# Mutating a nanobody against a UPF0250 protein

The surface covered by this nanobody consisted mainly of β-strands and a loop of the target, the UPF0250 protein HMPREF9465_00657 from Betaproteobacteria. The strands offered methionine, valine, leucine and tyrosine side chains, while the loop was polar and carried lysines. All structures and binding effects described here were computed, and none was measured.

Target sequence: MNDNSKPQPDDLTPVMVFPMLNFPIKIMGLNQPEFPVAISELASGHFADFDKGTMTTALSKTGKYLALSIMVNAQSQEQLDNFYRALTAHPMVKVAL

Starting nanobody: QVQLVESGGGLVQAGGSLRLSCAASERIDSFAAMGWFRQAPGKEREFVAAIYQEGGATDYADSVKGRFTISRDNNKNTISLQMNSLKPEDTAVYYCAAASRFPGLSDLDEYDHWGQGTQVTVSS

The predicted pose of the binder on its target:
Amino acid sequence: MNDNSKPQPDDLTPVMVFPMLNFPIKIMGLNQPEFPVAISELASGHFADFDKGTMTTALSKTGKYLALSIMVNAQSQEQLDNFYRALTAHPMVKVAL
Amino acid sequence: QVQLVESGGGLVQAGGSLRLSCAASERIDSFAAMGWFRQAPGKEREFVAAIYQEGGATDYADSVKGRFTISRDNNKNTISLQMNSLKPEDTAVYYCAAASRFPGLSDLDEYDHWGQGTQVTVSS
């Protein structure tokens, strides 16, 4: 019998489980008509099953800023990290949460 | 009615430190952002530092970067401003502010709740 069984994590470290379905992401930028379109296209490029219908929008108090909320199905940490990296590099994105 | 109450102001010599605190009458995780603004006599109110409640991203005025640190404590229901290496130019009334909707952090007009202010005086 082989003694090299894989150690189970028995500490308190959280384990991320994928796929993560309906993972919420919030993105904020200036209120301009190109912004929701650009983010929807970016999300479609990163998540093959992205549903544009999950996008909701909220204006800031003055209407100068727009907050976008989307839901994505993340298949891996790498996929999610790549999307956040693309968001933070995007010229229309001020914050990605 | 939301109330914000600042504390921790006072008189300090240049090069010194102060820590401001802001307590909220409602849970701070219900706001989109909170921050600090200041107003010196005869000047307009200006941005100092702010933090988004979700995600915790921060922004600072260039004049305070590296010297001031904003933080939040959801358990104590407060935000704080650690002010190090204080200069006479930092003398002002400091106001805590909160925004109910996601703002650009430095945009004063986006904040809909304000404290009464606490005086900070930095002597040379």
């Amino acid at each position: 019998m082989n003694d090299n069984s894989k150690p189970q994590p028995d500490d308190l470290t959280p384990v991320m489980v994928f796929p993560m379905l309906n993972f919420p992401i919030k993105i904020m930028g200036l209120n301009q008509p190109e912004f929701p379109v650009a983010i929807s296209e970016l999300a479609s490029g990163h998540f093959a099953d992205f549903d544009k219908g999950t996008m909701t929008t909220a204006l800031s108090k003055t209407g100068k800023y727009l907050a976008l909320s989307i839901m994505v199905n993340a298949q891996s940490q790498e996929q999610l990290d790549n999307f956040y990296r693309a968001l933070t590099a995007h010229p229309m994105v001020k914050v990605a949460l | 009615q939301v109330q914000l109450v600042e504390s921790g102001g006072g008189l300090v010599q240049a090069g010194g430190s102060l820590r401001l605190s802001c307590a909220a009458s409602e849970r701070i995780d219900s706001f989109a952002a909170m921050g600090w603004f200041r107003q010196a006599p005869g000047k307009e109110r200006e941005f100092v530092a702010a933090i988004y409640q979700e995600g915790g991203a921060t922004d600072y005025a260039d004049s305070v970067k590296g010297r001031f640190t904003i933080s939040r404590d959801n358990n104590k229901n407060t935000i704080s401003l650690q002010m190090n290496s204080l200069k006479p130019e930092d003398t002002a009334v400091y106001y805590c502010a909160a925004a109910s909707r996601f703002p650009g952090l430095s945009d004063l007009d986006e904040y809909d709740h304000w404290g009464q202010g606490t005086q900070v005086t930095v002597s040379s």

Numbering runs sequentially along each chain and follows no antibody scheme. At the start, the binder's CDR2 placed Y52 against target V95 and E54 against target K26 and L97. In CDR3, F102 lay on the strands, while D107 and E110 made polar contacts with target Y65 and the adjoining loop. Each design was made from the best one so far, the incumbent, and compared with it. Mutations always refer to the binder.

## Design 1: Y52→Q/G104→R/Y111→Q

This combination was predicted to be very harmful, and no reliable complex emerged. Y52 had rested on target V95, G104 had grazed target M28 and Y65, and Y111 had brushed target K61. Lost aromatic packing or crowding by arginine might have been responsible, but the effects could not be separated.

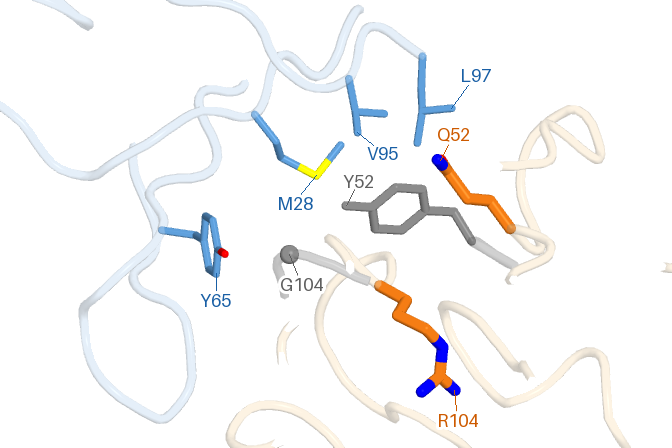
Y52→Q and G104→R near target M28, Y65, V95 and L97, with old side chains gray, new ones orange and target residues blue. The close-ups each come from a single predicted structure, whose polar contacts are dashed; the text goes by what most predictions agree on, which may be fewer bonds.

## Design 2: G104→K/E110→G/Y111→I

The variant scored far below the incumbent, again without a dependable binding geometry. E110 had hydrogen-bonded to target S60, T62 and the loop backbone, which glycine has no side chain to do. That loss was a plausible cause, although the mutations at the lightly touching positions 104 and 111 could also have contributed.

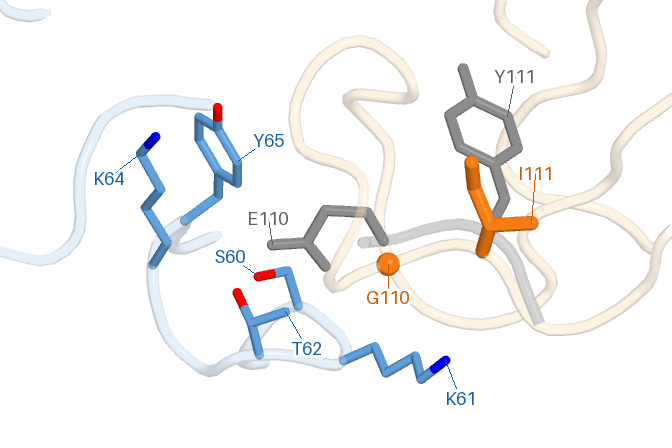
E110→G and Y111→I, overlaid on the incumbent's pose, with target S60, K61, T62, K64 and Y65.

## Design 3: R101→P

Proline was predicted to weaken binding. It lay against target S60 just as arginine had, so the contacts did not explain the drop. Its ring may have constrained the CDR3 backbone unfavorably.

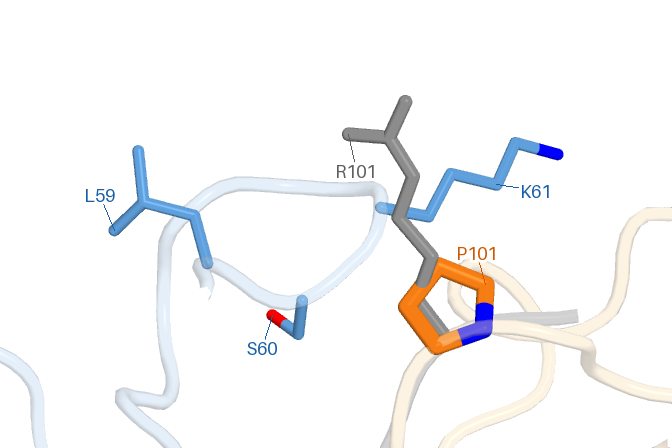
R101→P beside target L59, S60 and K61.

## Design 4: E54→L/S100→R/G104→V

Together these mutations were predicted to be helpful, and the design became the incumbent. Leucine gave up the salt bridge from position 54 to target K26 but packed against that lysine and target L97. Valine settled on target Y65, which glycine had only grazed, and binder Y52 gained contact with L97. Position 100 made no stable contact before or after. Better nonpolar packing was a reasonable explanation, though no single mutation could be credited.

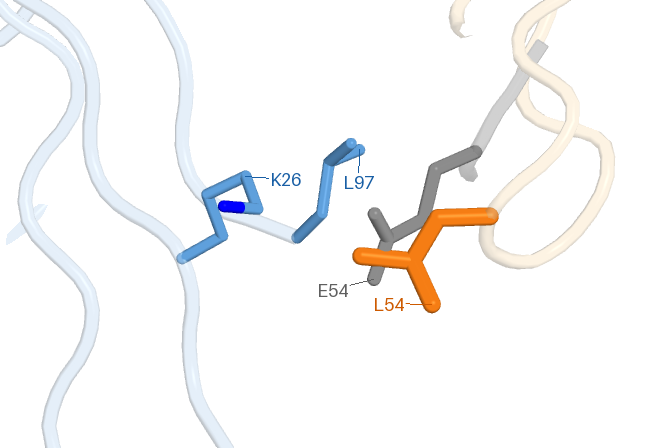
E54→L beside target K26 and L97.

## Design 5: R101→Y

By the model, the tyrosine variant was less likely to bind. The ring kept arginine's contact with target S60 and also reached K61. Touching more of the target was therefore no guarantee of improvement, and the contacts left the decline unexplained.

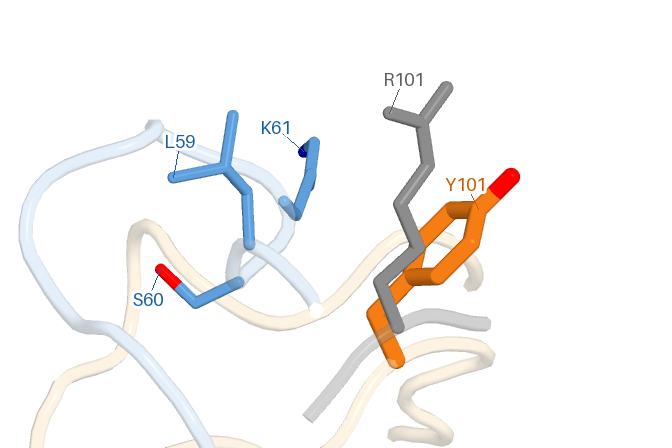
R101→Y with target L59, S60 and K61.

## Design 6: F102→Y

This mutation was predicted to be harmless but brought no gain, so phenylalanine stayed. Both rings sat against target K26, M28 and L97. The shared aromatic surface apparently did the work, with the added hydroxyl making no hydrogen bond to the target.

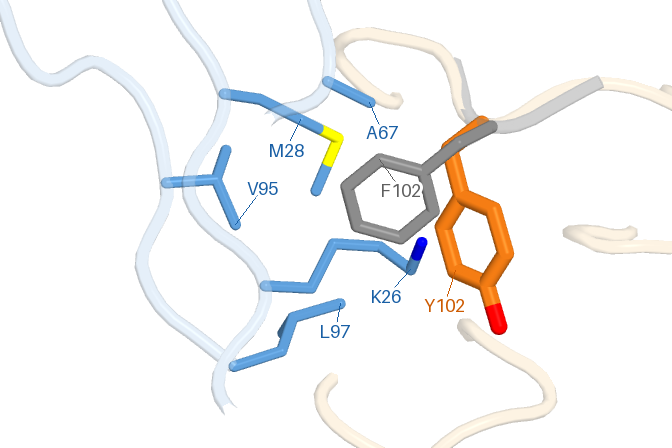
F102→Y among target K26, M28, A67, V95 and L97.

## Design 7: G55→R

Arginine was predicted to strengthen binding and was carried forward. Glycine had made no lasting contact, whereas the long new side chain packed on target F23 and hydrogen-bonded to the backbone of target P24 and L97. Arginine's hydrogen-bond donors suit exposed backbone oxygens, and extending the interface this way seemingly outweighed the loss of binder E110's bond to the target K61 backbone.

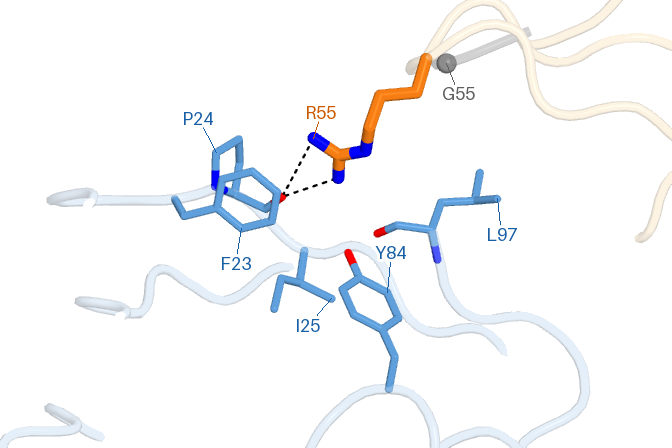
G55→R near target F23, P24, Y84 and L97.

## Design 8: R55→H

Histidine scored about level with the incumbent, which kept its arginine. The F23 contact and the bonds to the target backbone disappeared, but histidine packed on target L97, and binder D107 gained packing against target Y65. Arginine's particular bonds thus seemed replaceable by other contacts.

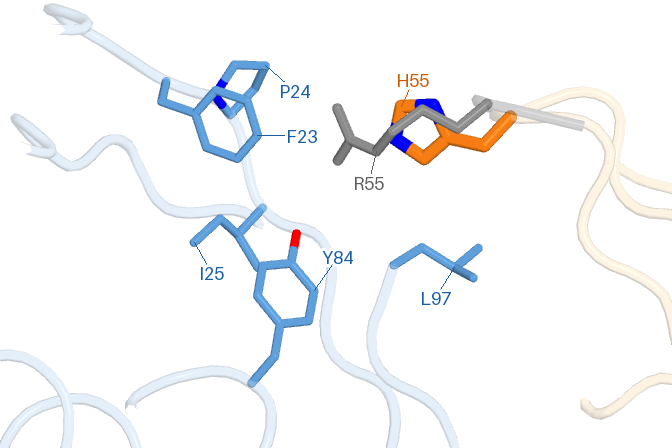
R55→H with target F23, P24, Y84 and L97.

## Design 9: L54→D/A57→S/V104→G

The model rated this design much less likely to bind. Aspartate still touched target L97, and serine skimmed it as alanine had, but glycine surrendered valine's packing on target Y65. Gains elsewhere, including a salt bridge from binder D112 to target K61, did not compensate. The cost may have come from removing nonpolar bulk at 104, placing a charge beside L97, or both.

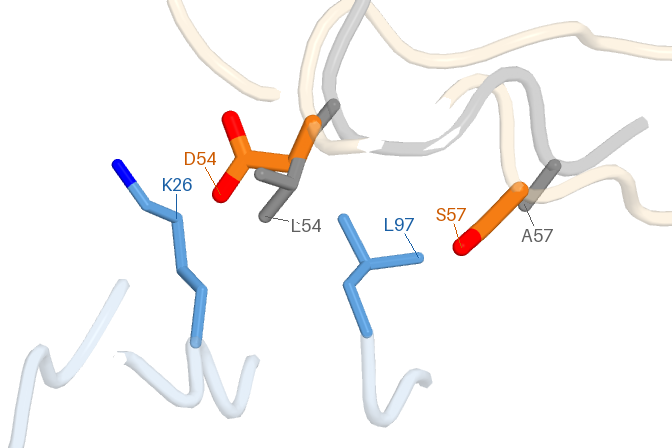
L54→D and A57→S beside target K26 and L97.

## Design 10: F102→N/E110→Y/D112→K

These mutations were predicted to weaken binding severely, leaving no credible docked structure. Asparagine was a small, polar substitute for the ring covering target K26, M28, A67 and L97. Tyrosine removed the carboxylate that bonded to target S60 and T62, and lysine put a positive charge near target K61. Any of these could have contributed.

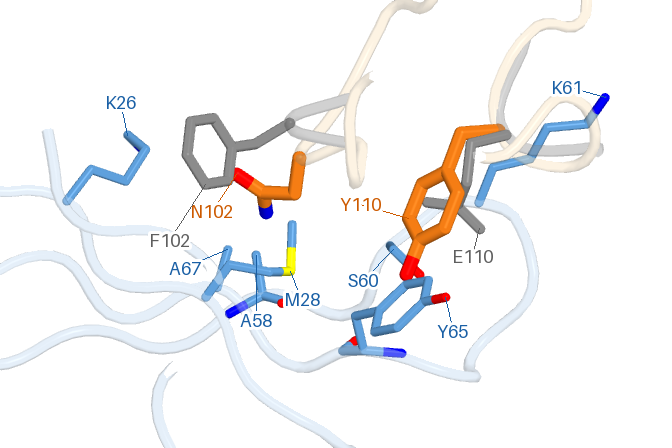
F102→N and E110→Y, overlaid on the incumbent's pose, with target K26, M28, S60, K61, Y65 and A67.

## Design 11: V104→N

The asparagine variant scored above the incumbent and replaced it. Valine had simply packed on target Y65; asparagine kept that contact, added a hydrogen bond to Y65 and reached target M28. Meanwhile, binder R55 traded its bond to the target L97 backbone for packing on that residue, joined by binder A57. A compact amide probably suited position 104 because tyrosine offers both a ring to lean on and a polar group to bond with.

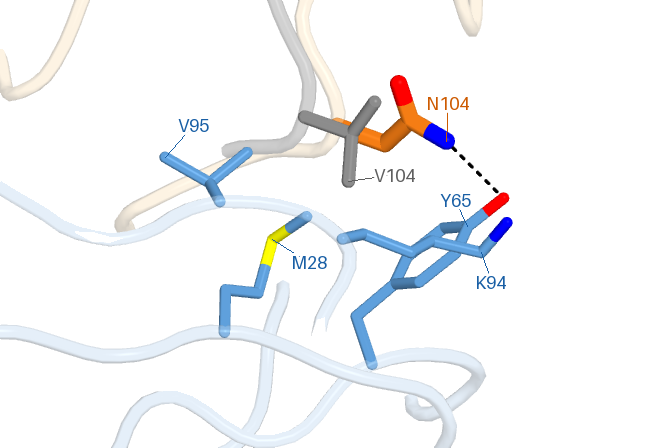
V104→N among target M28, Y65, K94 and V95.

## Design 12: R55→N/A99→S/R101→Q

Predicted binding fell sharply with this set. Asparagine stayed on target L97 but lacked arginine's bond to the target P24 backbone. Glutamine touched target S60 and K61, and position 99 remained without stable contact. Binder A57 also slipped off L97 and binder N104 off target M28, suggesting a looser fit on the strands that could not be assigned to one mutation.

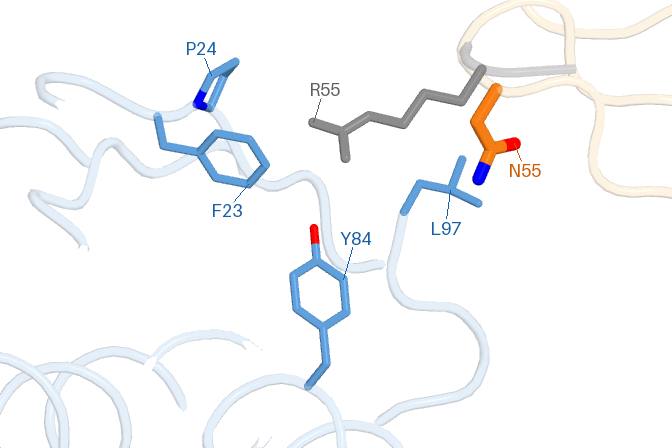
R55→N near target F23, P24, Y84 and L97.

## Design 13: R55→S/N104→L/E110→A

This design was far less likely to bind, by the model, and could not be placed confidently on the target. The replaced side chains had hydrogen-bonded across the site: R55 to target P24, N104 to Y65, and E110 to S60 and T62. Leucine and alanine cannot make such bonds, and serine has little reach, so the losses may have compounded.

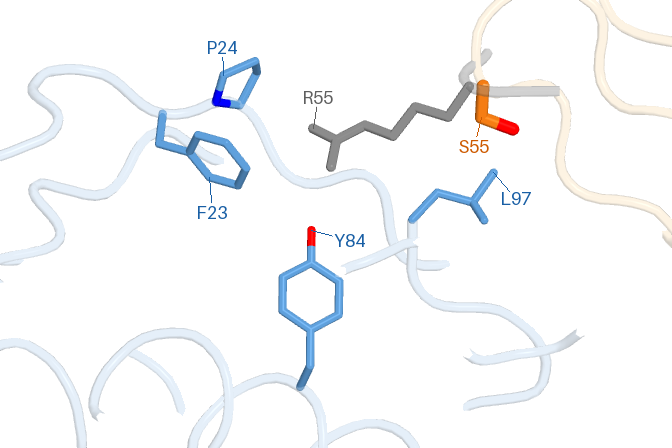
R55→S, overlaid on the incumbent's pose, with target F23, P24, Y84 and L97.

## Design 14: Y111→Q

On its own, this mutation was predicted to be harmful. Position 111 bonded to target K61 through its own backbone, and glutamine preserved that bond. Farther away, binder R55 and A57 stopped packing on target L97, although R55 regained its bond to that residue's backbone. The tyrosine ring may have acted indirectly, supporting the shape of CDR3.

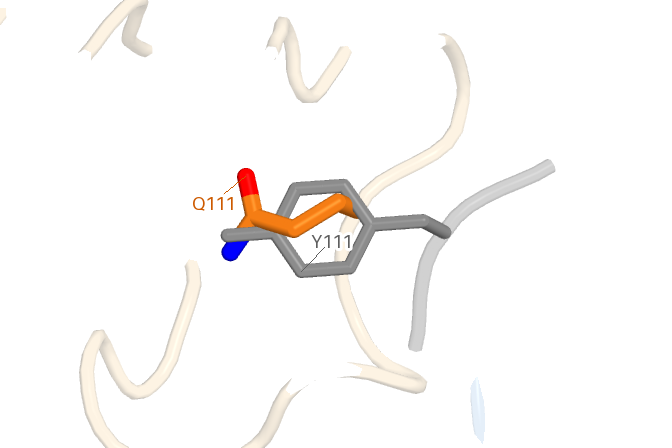
Y111→Q, with no target residue close enough to be drawn.

## Design 15: T58→V

Predicted binding was essentially unchanged, and threonine was retained. Neither residue made a persistent target contact, so exchanging a hydroxyl for a similarly sized methyl group had little at the interface to disturb.

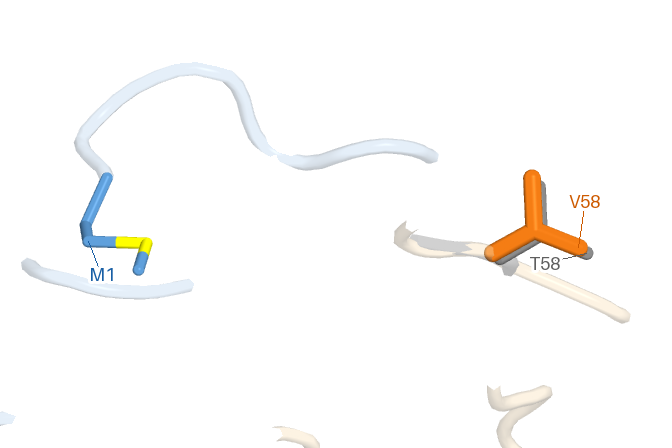
T58→V with target M1.

## Design 16: R101→N/F102→L/N104→I

The trio was predicted to be harmless, though not enough to displace the incumbent. Leucine covered the same target residues as phenylalanine: K26, M28, A67 and L97. Isoleucine lost the hydrogen bond to target Y65 and the M28 contact, packing on Y65 and K94 instead. Asparagine at 101 stayed on target S60 and added a bond to the L59 backbone. Gains and losses may have cancelled.

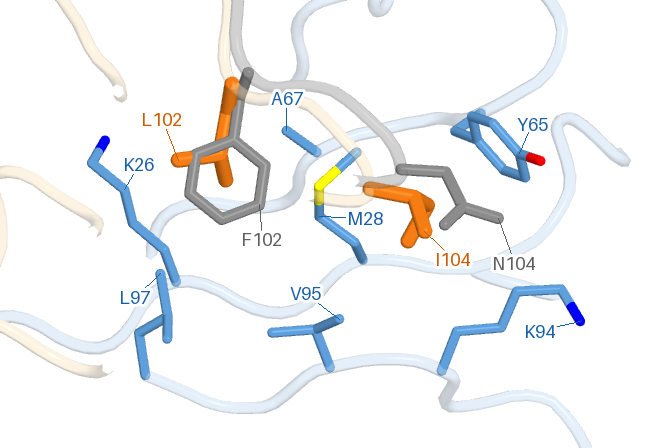
F102→L and N104→I among target K26, M28, Y65, A67, K94 and L97.

## Design 17: D109→V

Valine scored far below aspartate, even though D109 had only brushed target K61, T62 and K64. The new side chain packed on T62, so the direct contacts hardly accounted for so large a drop. A negative charge near the target's lysines may have mattered, or aspartate may have helped hold the binder's loop in shape.

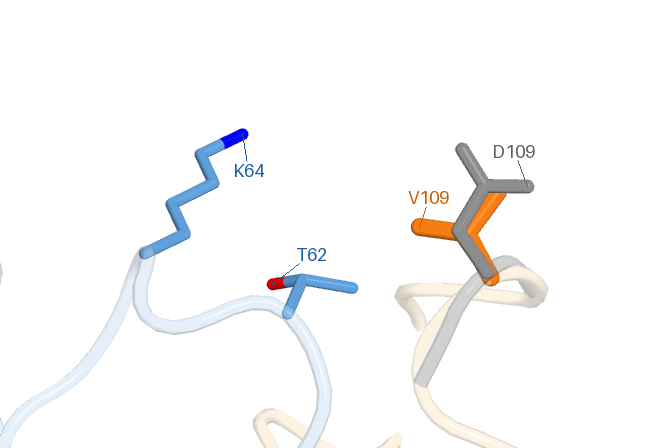
D109→V beside target T62 and K64.

## Design 18: N104→Q

Lengthening this side chain was predicted to weaken binding. Glutamine still packed on target M28 and Y65 but lost the hydrogen bond to Y65. Its extra methylene probably moved the amide out of position, and a regained bond from binder E110 to the target K61 backbone did not make up for it.

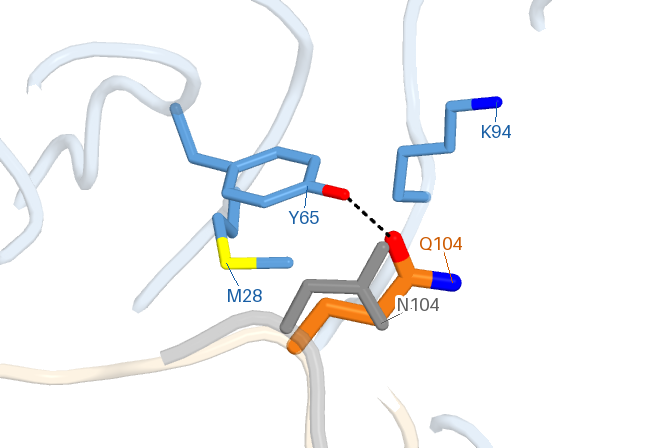
N104→Q with target M28, Y65 and K94.

## Design 19: L54→E

Restoring glutamate made no appreciable predicted difference, and leucine stayed. Glutamate packed on target K26 and L97 as leucine had and recovered the salt bridge to K26. Either chemistry seemed acceptable, which hinted that Design 4 owed its gain to the other mutations, although the background had since changed.

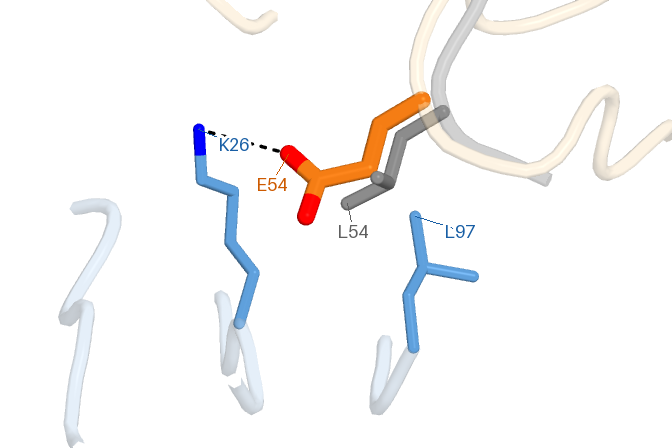
L54→E beside target K26 and L97.

## The resulting nanobody

The best overall was Design 11, which differed from the start by E54→L/G55→R/S100→R/G104→N. It scored far above the starting nanobody, and its interface was predicted with confidence.

Final nanobody: QVQLVESGGGLVQAGGSLRLSCAASERIDSFAAMGWFRQAPGKEREFVAAIYQLRGATDYADSVKGRFTISRDNNKNTISLQMNSLKPEDTAVYYCAAARRFPNLSDLDEYDHWGQGTQVTVSS

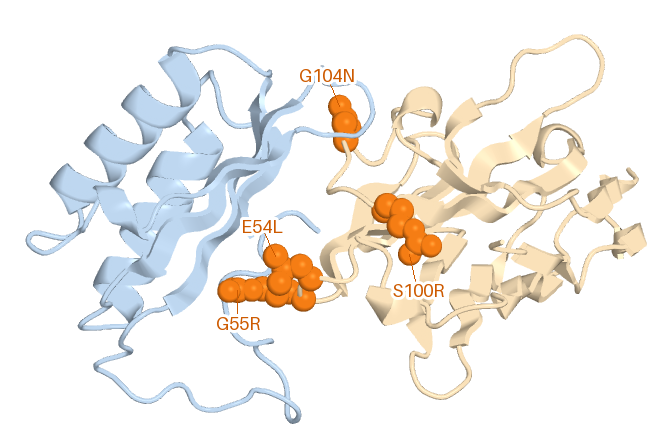
The final complex, with the target pale blue, the binder pale orange and side chains that differ from the start as orange spheres.

## What this target wants from a binder

On the strands, the predictions favored a substantial hydrophobic side chain at binder position 102, covering target K26, M28, A67 and L97. Phenylalanine and tyrosine served, as did leucine alongside other mutations. Binder Y52 and A57 added packing around target L97, while position 54 accepted leucine or glutamate. Position 55 did better with arginine than glycine, and histidine was comparable. At 104, asparagine outscored both valine and glutamine, probably because it could pack and hydrogen-bond at target Y65.

Along the target's lysine-bearing loop, the predictions favored keeping acidic binder residues: D107 at K64 and Y65, E110 at S60 and T62, and D109 nearby. Of these, only D109 was changed alone; D107 was never varied, and E110 only in combinations that all fared very poorly.

The single mutations to avoid, by the model, were proline or tyrosine at 101, glutamine at 104 or 111, and especially valine at 109. Positively charged residues at 104 were also suspect, though never tested alone.